# Reading an Antibody Interface on a Leucine-Rich Repeat Protein

## The two partners and the site

The target is a leucine-rich repeat domain-containing protein from Ruminococcus, possibly one domain of it: GIASGAFDGCTSLNSINIPDNIRIIEDYTFCDCTSLKQLFLSRNISHIYSRALENCTLLEKITIYDKIEYIADNAFEGCDKLTIYGIKGSYAEQYANEHNIPFEELDTIY

The starting binder is an antibody Fv, heavy chain then light chain: VH: QVQLQQSGAELMNPGASVKISCKSTGYTFKQSILEWVKQRPGHGLEWMGEIEVVIGRTNHNEKFKGKAIFTADASSNTAYMELSSLTSEDSAVYYCARYIGGPKTLKAYWGQGTLVTVSA VL: DVLMTQTPLSLPVSLGDQASISCRSSQTLLRSSGNNYLEWYLQKPGQSPKLLIYKASNRASGVPDRVSGSGSGTDFTLKISRVEAEDLGVYYCFQSLHYPYTFGGGTKLEIK

Predicted complex (target, then binder):
């Protein structure tokens, strides 16, 4: 798994794929990853914890699938360019709306 | 529209315990991180700690370990703080607070405060 | 614990004056991202604190542009360019980077 804060403050990280066996994005894992443009979550991600992607100011897209159970209120704080992609009517859409993050529906079957 | 509604004022005897509630409405409760803040007259604001409500994980200001216990009940959308072994030092207004962050925005929601008075 | 020192403790003003409040922290609040984890709150009598500034310089929703924050690292300033009656009360700085989170001691903005 990926430890809490594993990439905390990694201002040079541009892109990363989360392995399929990871279910949790821990506290602070990508906090202040200010160059991160691409983050690819697996379909198995169920939890995104406190400040996990806070201040990922260049991140434009994150896809959140139907196994998501929990996203902390501050997980995407300061993600100024972010759009959440997900399933219409899902928790991801509700979360996006509550946090004023643009939401786009996925058209493809998962 | 997030609202945090706290329980009413309490007049308590020394040595007793009191449980203060903070009911959240408007936004999904399970994603909340609830902050607890103490304000004694003339002493300003003190951060007591926080609870990540879905998993029950807490972080305490060391000063309040053993004094304050934070809990939450998802079925009632309510967070609680229990203060034990009350003394006059515990006479204060206690606030709960929640923060909702987004692109270039941060909104802070504070309860109205709960006055606890511990008699001499 | 991070000590947050505010000066002055009391700031008497006339309406229309400029006001400036200093907050100094015993540890840096600046991360490599360039973000400073410093907030400013106003508490009016009988009310809960209200967030004015977050990340040192960003105004919260509904805060007028006469209220501004600046500074970095360990030295921060809140400025009010033309004080109005609604600005009176106690101002607190707050750091949210290092556990335990800590407030400054407060600055009372009041009429001369």
């Amino acid at each position: 798994g990926i430890a809490s804060g594993a990439f905390d403050g990694c201002t040079s990280l541009n892109s990363i794929n989360i392995p399929d066996n990871i279910r949790i994005i821990e506290d602070y894992t990508f906090c202040d990853c200010t160059s991160l443009k691409q983050l690819f979550l697996s379909r198995n991600i169920s939890h995104i914890y406190s400040r996990a992607l806070e201040n990922c100011t260049l991140l434009e897209k994150i896809t959140i699938y139907d196994k998501i159970e929990y996203i902390a209120d501050n997980a995407f704080e300061g993600c100024d360019k972010l759009t959440i992609y997900g399933i219409k009517g899902s928790y991801a859409e509700q979360y996006a709306n509550e946090h004023n993050i643009p939401f786009e529906e996925l058209d493809t079957i998962y | 529209q997030v609202q945090l509604q706290q329980s009413g004022a309490e007049l308590m005897n020394p040595g007793a315990s009191v449980k203060i509630s903070c009911k959240s409405t408007g936004y999904t409760f399970k994603q909340s991180i609830l902050e607890w803040v103490k304000q004694r007259p003339g002493h300003g604001l003190e951060w007591m700690g926080e609870i990540e409500v879905v998993i029950g994980r807490t972080n305490h200001n060391e000063k309040f370990k053993g004094k304050a216990i934070f809990t939450a009940d998802a079925s009632s959308n309510t967070a609680y703080m229990e203060l034990s072994s009350l003394t006059s030092e515990d006479s204060a207004v206690y606030y709960c607070a929640r923060y909702i962050g987004g692109p270039k925005t941060l909104k802070a929601y504070w309860g109205q405060g709960t006055l606890v008075t511990v008699s001499a | 614990d991070v000590l947050m020192t505010q000066t002055p403790l009391s700031l008497p003003v006339s309406l229309g004056d400029q006001a400036s409040i200093s907050c100094r922290s015993s540890q840096t609040l600046l991360r490599s991202s360039g973000n400073n984890y410093l907030e400013w709150y106003l508490q009016k009598p009988g009310q809960s604190p209200k967030l004015l500034i977050y990340k040192a310089s960003n105004r919260a929703s509904g805060v007028p542009d006469r209220v501004s924050g600046s500074g970095s690292g360990t030295d921060f300033t809140l400025k009010i360019s033309r004080v109005e009656a609604e600005d009176l009360g106690v101002y607190y700085c707050f750091q949210s980077l290092h556990y335990p989170y800590t407030f400054g001691g407060g600055t009372k903005l009041e009429i001369k």

Every structure and every binding outcome described here was computed, not measured. Binder residues carry the prefix H: or L: and are numbered sequentially along each chain; residues without a prefix belong to the target.

The site combined loops with a helical stretch containing Tyr91, Gln94, Tyr95, Glu98 and His99. It was rich in acidic groups, with several tyrosines among them. In the starting model, H:Arg57 formed a salt bridge with Asp27, H:Arg98 with Asp73, L:Arg31 with Asp8 and Asp32, and L:Lys55 with Glu54 and Glu77. H:Gln31 hydrogen-bonded to Asp73, Tyr91 and Glu98, while H:Pro103 packed against Asp80 and Ile101. One feature looked awkward: H:Glu52 lay near Asp27, which has the same charge.

Each variant below was compared with the parent, the best design so far. A variant predicted to do better became the next parent; otherwise the parent stayed unchanged.

## The light chain's first loop

Our calculations indicated that L:S33A favored complex formation with the target. L:Ser33 had hydrogen-bonded to Asp32 and packed against it; Ala33 kept only the packing. H:Gln31 also lost packing on Ala72, and H:Glu52 on Tyr70. Since the contact changes were all losses, they do not explain the predicted gain. L:S33A was carried into the new parent.

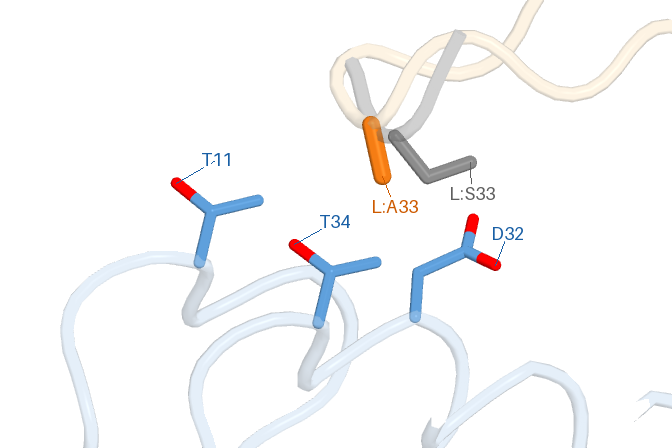
L:S33A near target residues Thr11, Asp32 and Thr34, with the old side chain gray, the new one orange and the target's residues blue. The close-ups each come from a single predicted structure, whose polar contacts are dashed; the text follows the consensus of the predictions, so the two can differ.

## The heavy chain's third and first loops

For H:G102R, binding was predicted to deteriorate greatly versus the parent. H:Gly102, in the third loop, had only grazed Gly78 and His99. The model could not place the arginine variant reliably, so its contacts cannot be interpreted. A plausible inference is that a long, charged side chain suited this close-fitting spot poorly. The parent was retained.

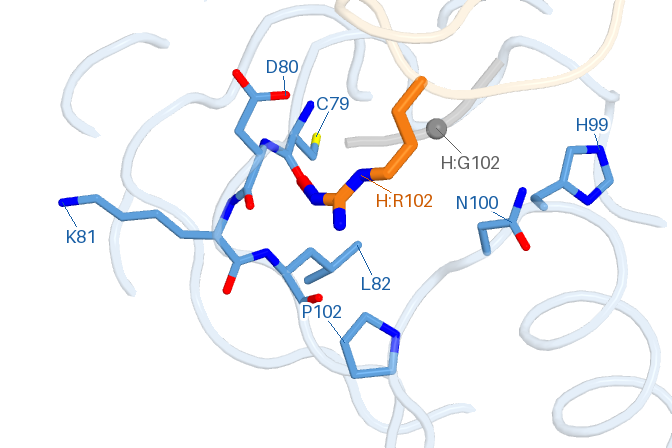
H:G102R near target residues Asp80, Lys81, His99 and Asn100.

Our model suggests that H:G101K severely hindered recognition of the target. The neighboring H:Gly101 had made slight contact with Asp73, Glu77 and His99. Again, no trustworthy placement emerged for the variant. Lysine's charge could in principle suit the two acids, so its size may have been the problem, though this remains an inference. The parent did not change.

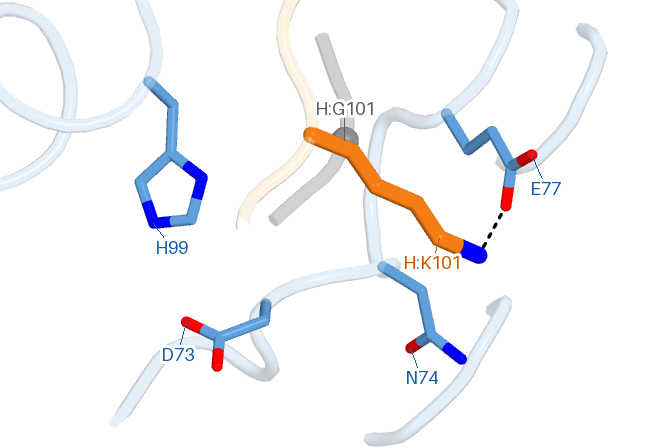
H:G101K near target residues Asp73, Asn74, Glu77 and His99.

In the H:K30L/H:G102R variant, recognition of the target was predicted to be far poorer than in the parent. H:Lys30, in the first loop, had hydrogen-bonded to the backbone of Glu69 and packed on Tyr91; Leu30 merely grazed Tyr70. Arg102 packed on Asn100 and made a backbone-to-backbone hydrogen bond with Gly78, but H:Lys104 lost its backbone hydrogen bond to Asp80. Because H:G102R alone had also fared far worse, the pair does not reveal what H:K30L contributed. Neither replacement was kept.

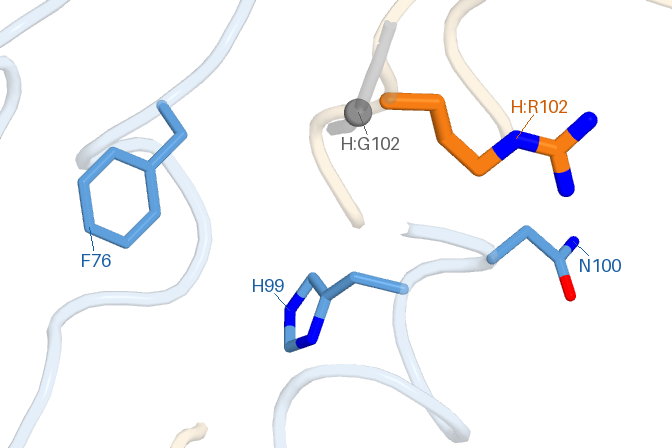
H:G102R, from the paired variant, near target residues Phe76, His99 and Asn100.

H:P103F was evaluated computationally. This binder was predicted to bind far more weakly than the parent. H:Pro103 had packed on Asp80, Asn100 and Ile101; Phe103 kept Asp80 but shifted its other packing to Lys81 and Pro102. Farther away, H:Lys30 lost its bond to the backbone of Glu69, and H:Gln31 its bonds to Asp73 and Tyr91. The larger aromatic ring may have disturbed the fit. The parent stood.

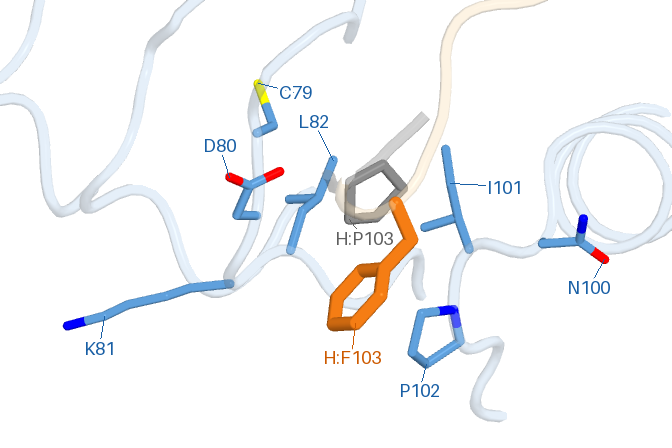
H:P103F near target residues Asp80, Lys81, Asn100, Ile101 and Pro102.

Computationally, the binder carrying H:I33V bound very unfavorably compared with the parent. H:Ile33, in the first loop, had lightly touched Ser50, Tyr70, Ala72, Asp73 and Asn74; the slightly shorter valine reached only Ser50. H:Gln31 gained packing on Tyr70 and H:Glu52 a hydrogen bond to Ser50, while H:Lys104 lost its backbone bond to Asp80. These modest shifts do not readily account for so large a predicted drop. The parent remained in place.

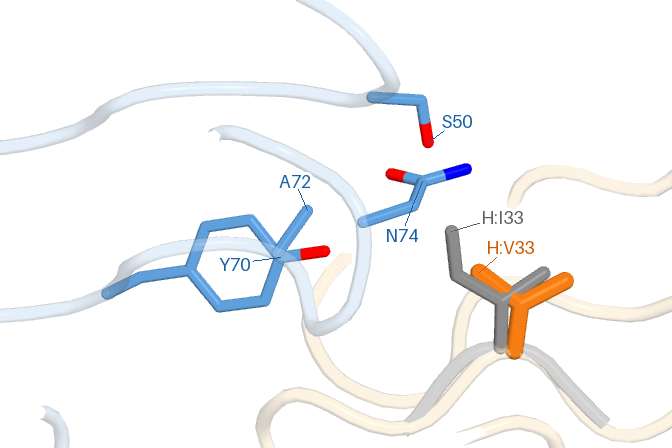
H:I33V near target residues Ser50, Tyr70, Ala72 and Asn74.

Our calculations indicated that H:P103D strongly disfavored complex formation with the target. The replacement exchanged a nonpolar residue that packed on Asp80, Asn100 and Ile101 for an acidic one. No dependable arrangement was modelled, so there were no new contacts to read. Repulsion between the added negative charge and Asp80 is a reasonable inference. Proline stayed in the parent.

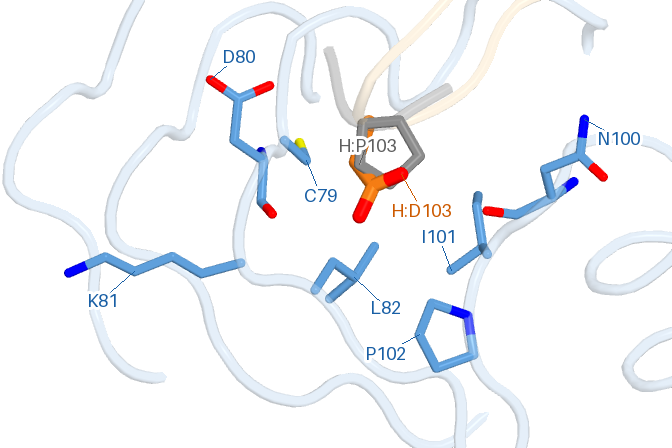
H:P103D near target residues Asp80, Lys81, Asn100 and Ile101.

For H:I33N, binding was predicted to hold steady versus the parent. Asn33 made a backbone hydrogen bond to Asp73. H:Gln31 gained packing on Tyr70 and Tyr91, and H:Arg98 a salt bridge with Glu98. In exchange, H:Thr28 lost its bond to Gln94, and H:Lys30 lost both its bond to the backbone of Glu69 and its packing on Tyr91. These gains and losses may have offset one another. The parent kept isoleucine.

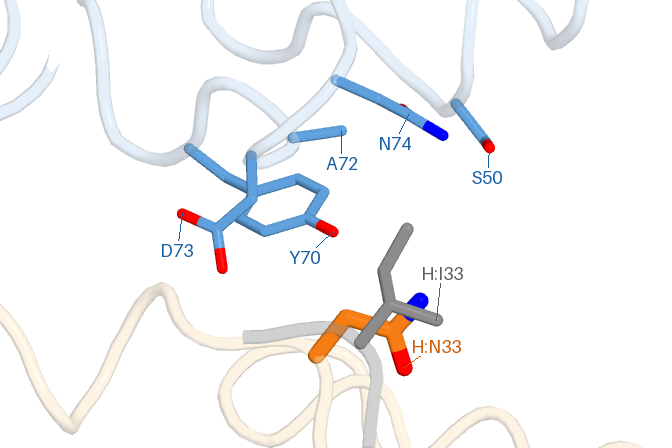
H:I33N near target residues Ser50, Tyr70, Ala72, Asp73 and Asn74.

## Where both chains meet acidic loops

Our model suggests that H:G101A/L:N35V enhanced recognition of the target. Ala101 packed on Glu77 and made a backbone hydrogen bond to His99, where glycine had made only slight contact. In the light chain's first loop, Asn35 had hydrogen-bonded to Asp32; Val35 just touched Asn55. L:Ser32 now bonded to Asp32 through both backbone and side chain, and H:Ile55 packed on Tyr70. Against this, H:Lys30 lost its bond to the backbone of Glu69, H:Gln31 its bond to Asp73, and L:Lys55 its salt bridge with Glu54. The two replacements were not separated, so neither can claim the gain. Both joined L:S33A in the new parent.

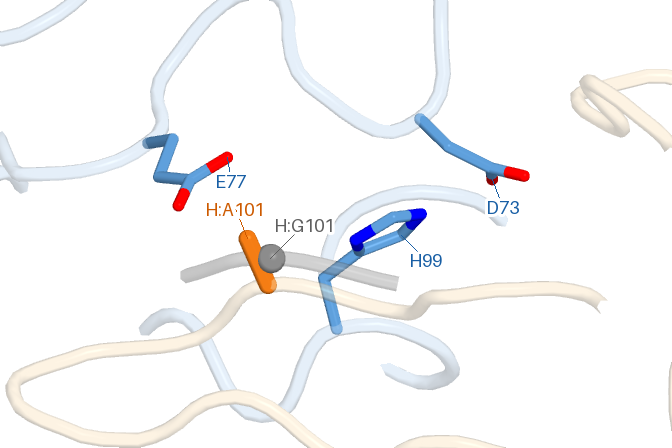
H:G101A near target residues Asp73, Glu77 and His99.

In the L:S32I/L:L97Y variant, recognition of the target was predicted to be poorer than in the parent. Ile32 could not replace serine's side-chain hydrogen bond to Asp32, and the backbone bond disappeared too; only slight contact with Gly9 remained. L:Leu97, in the third loop, had grazed Tyr28 and Arg51, whereas Tyr97 had no stable contact. L:Lys55 regained its salt bridge with Glu54, but H:Ala101 lost its backbone bond to His99, and L:Ala33 lost a backbone bond to Asp32 and packing on Asn55. Losing polar contacts to Asp32 may have contributed, but the pair leaves the blame unassigned. The parent was unaltered.

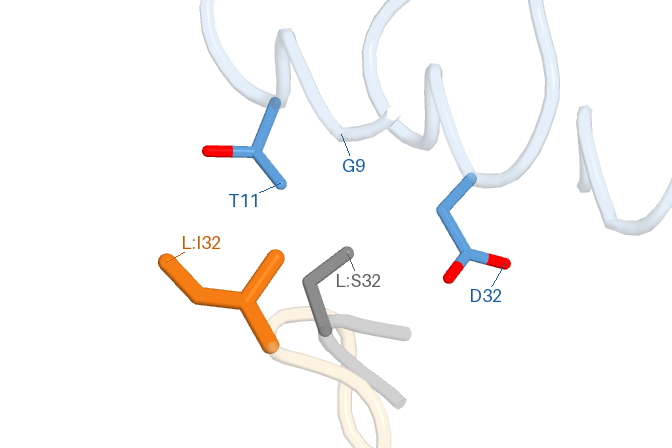
L:S32I, from the paired variant, near target residues Gly9, Thr11 and Asp32.

L:S32D was then evaluated computationally. This binder was predicted to bind more weakly than the parent. Asp32 of the light chain held no lasting contact with the target, losing both of serine's hydrogen bonds to the target's Asp32. L:Ala33 lost its backbone bond to that same residue and its packing on Asn55, and L:Arg31 its packing on Tyr28; L:Lys55 regained the Glu54 salt bridge. Repulsion between like charges is a likely contributor. Serine was retained.

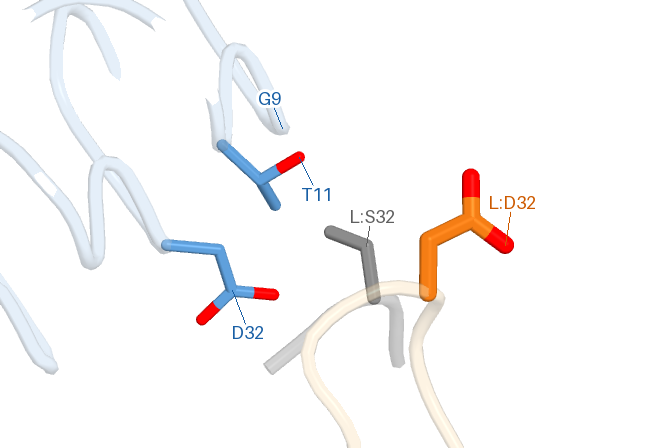
L:S32D near target residues Gly9, Thr11 and Asp32.

## The heavy chain's second loop and a light-chain arginine

Computationally, the binder carrying H:V54G bound favorably compared with the parent. H:Val54 had packed on Tyr70, while Gly54 scarcely met it. Yet H:Lys30 regained its hydrogen bond to the backbone of Glu69, and H:Gln31 its bond to Asp73; L:Arg31 lost packing on Tyr28. One inference is that removing side-chain bulk let the neighboring polar contacts form more easily. H:V54G was added to the parent, alongside L:S33A, H:G101A and L:N35V.

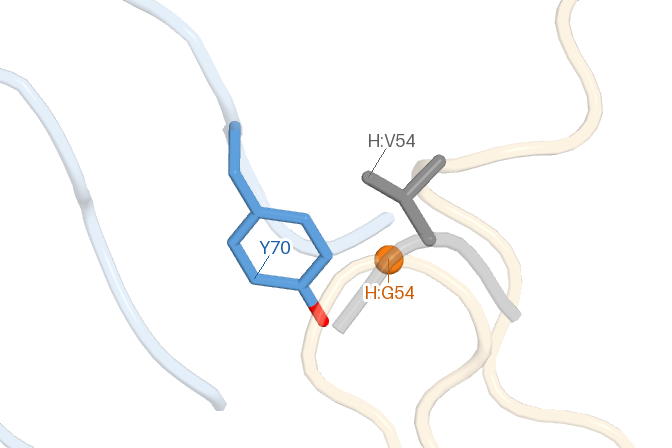
H:V54G near target residue Tyr70.

Our calculations indicated that L:R31E strongly disfavored complex formation with the target. L:Arg31 had formed salt bridges with Asp8 and Asp32 and packed on the latter. The replacement reversed its charge, and the resulting model offered no pose firm enough to interpret. Repulsion from the two aspartates is the simplest inference. Arginine remained in the parent.

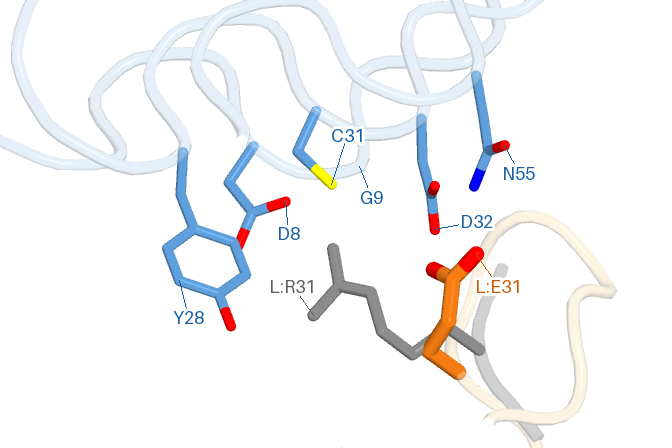
L:R31E laid onto the earlier design's pose, near target residues Asp8, Tyr28, Cys31, Asp32 and Asn55.

## The third loops and their supporting residues

For H:Y99G, binding was predicted to deteriorate greatly versus the parent. H:Tyr99 had only skimmed Asp73, and glycine made no stable contact. Nearby, H:Ile100 lost packing on His99, H:Ala101 lost packing on Glu77, and H:Thr28 lost its backbone bond to Glu98. H:Arg57 gained packing on Tyr49, and H:Lys104 a backbone bond to Glu77. The large aromatic side chain may have supported the loop more than it touched the target. Tyrosine was kept.

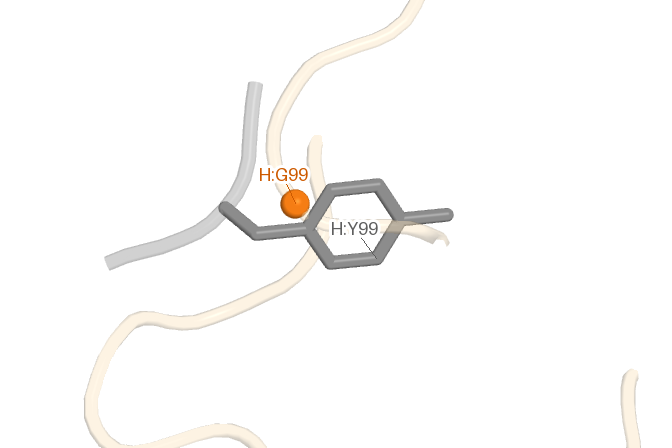
H:Y99G, with no target residue close enough to be drawn.

Our model suggests that L:Y101F did not affect recognition of the target. L:Tyr101, in the light chain's third loop, had grazed Arg51; phenylalanine lost that slight contact. The close approach of H:Glu52 to Asp27 also disappeared. The tyrosine hydroxyl, the only group removed, was probably of little importance here. The parent was left as it was.

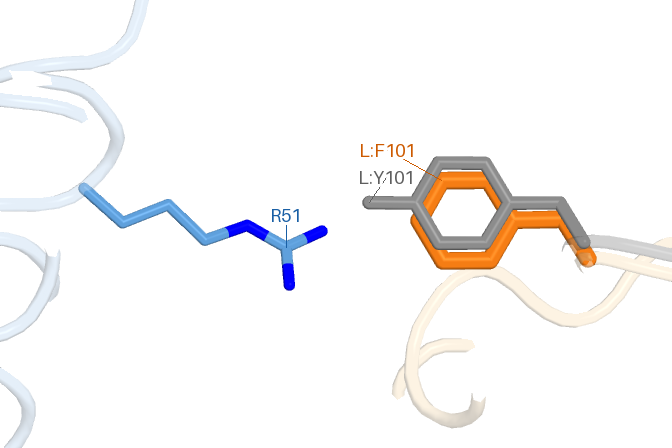
L:Y101F near target residue Arg51.

In the H:L106N variant, recognition of the target was predicted to be poorer than in the parent. H:Leu106 had lightly touched Glu77, and Asn106 formed a hydrogen bond to it. However, H:Lys104 lost both its backbone bond to Asp80 and its packing there, and L:Lys55 lost its bond to Asn55. The new polar contact apparently did not compensate for these losses. Leucine stayed.

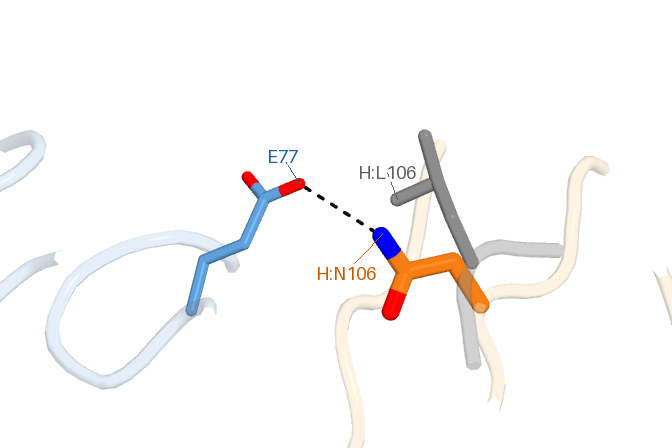
H:L106N near target residue Glu77.

## The resulting design

The best design carried L:S33A, H:G101A, L:N35V and H:V54G. It was predicted to bind far better than the starting binder, with a confidently modelled interface.

The final binder, heavy chain then light chain: VH: QVQLQQSGAELMNPGASVKISCKSTGYTFKQSILEWVKQRPGHGLEWMGEIEVGIGRTNHNEKFKGKAIFTADASSNTAYMELSSLTSEDSAVYYCARYIAGPKTLKAYWGQGTLVTVSA VL: DVLMTQTPLSLPVSLGDQASISCRSSQTLLRSAGVNYLEWYLQKPGQSPKLLIYKASNRASGVPDRVSGSGSGTDFTLKISRVEAEDLGVYYCFQSLHYPYTFGGGTKLEIK

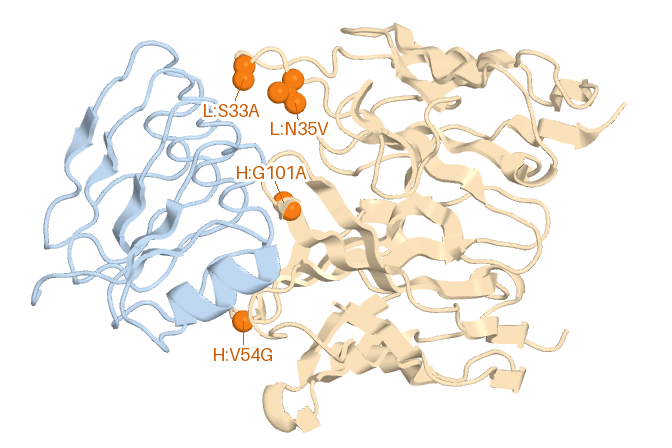
The whole final complex, with the target pale blue, the binder pale orange and the side chains that differ from the start shown as orange spheres.

## What this target wants from a binder

The predictions favor positive charge facing the acidic loops. L:Arg31 had the clearest support: reversing its charge was predicted to be very costly. H:Arg57, H:Arg98 and L:Lys55 made similar salt bridges, but were never replaced, so their importance is inferred from contacts alone. The same holds for the hydrogen-bonding H:Gln31. H:Lys30 was replaced only alongside H:G102R, which leaves its own value unsettled.

At L:32, the predictions favor a small polar serine over aspartate; isoleucine also fared worse, but only in a pair. Alanine was favored at L:33. Valine at L:35 and alanine at H:101 were favored together, not individually. Lysine at H:101 and arginine at H:102 were strongly disfavored, which suggests keeping side chains small there.

Proline was preferred to phenylalanine or aspartate at H:103, as was glycine to valine at H:54. Tyrosine at H:99 and leucine at H:106 deserve keeping despite their slight direct contacts. L:101 accepted either tyrosine or phenylalanine. H:33 resists a simple rule, since asparagine matched isoleucine while valine fared far worse.

Above all, the predictions advise against placing negative charge beside the target's aspartates, or bulk where the third heavy-chain loop sits close. They also caution against judging a replacement by one new hydrogen bond, because contacts elsewhere may be lost.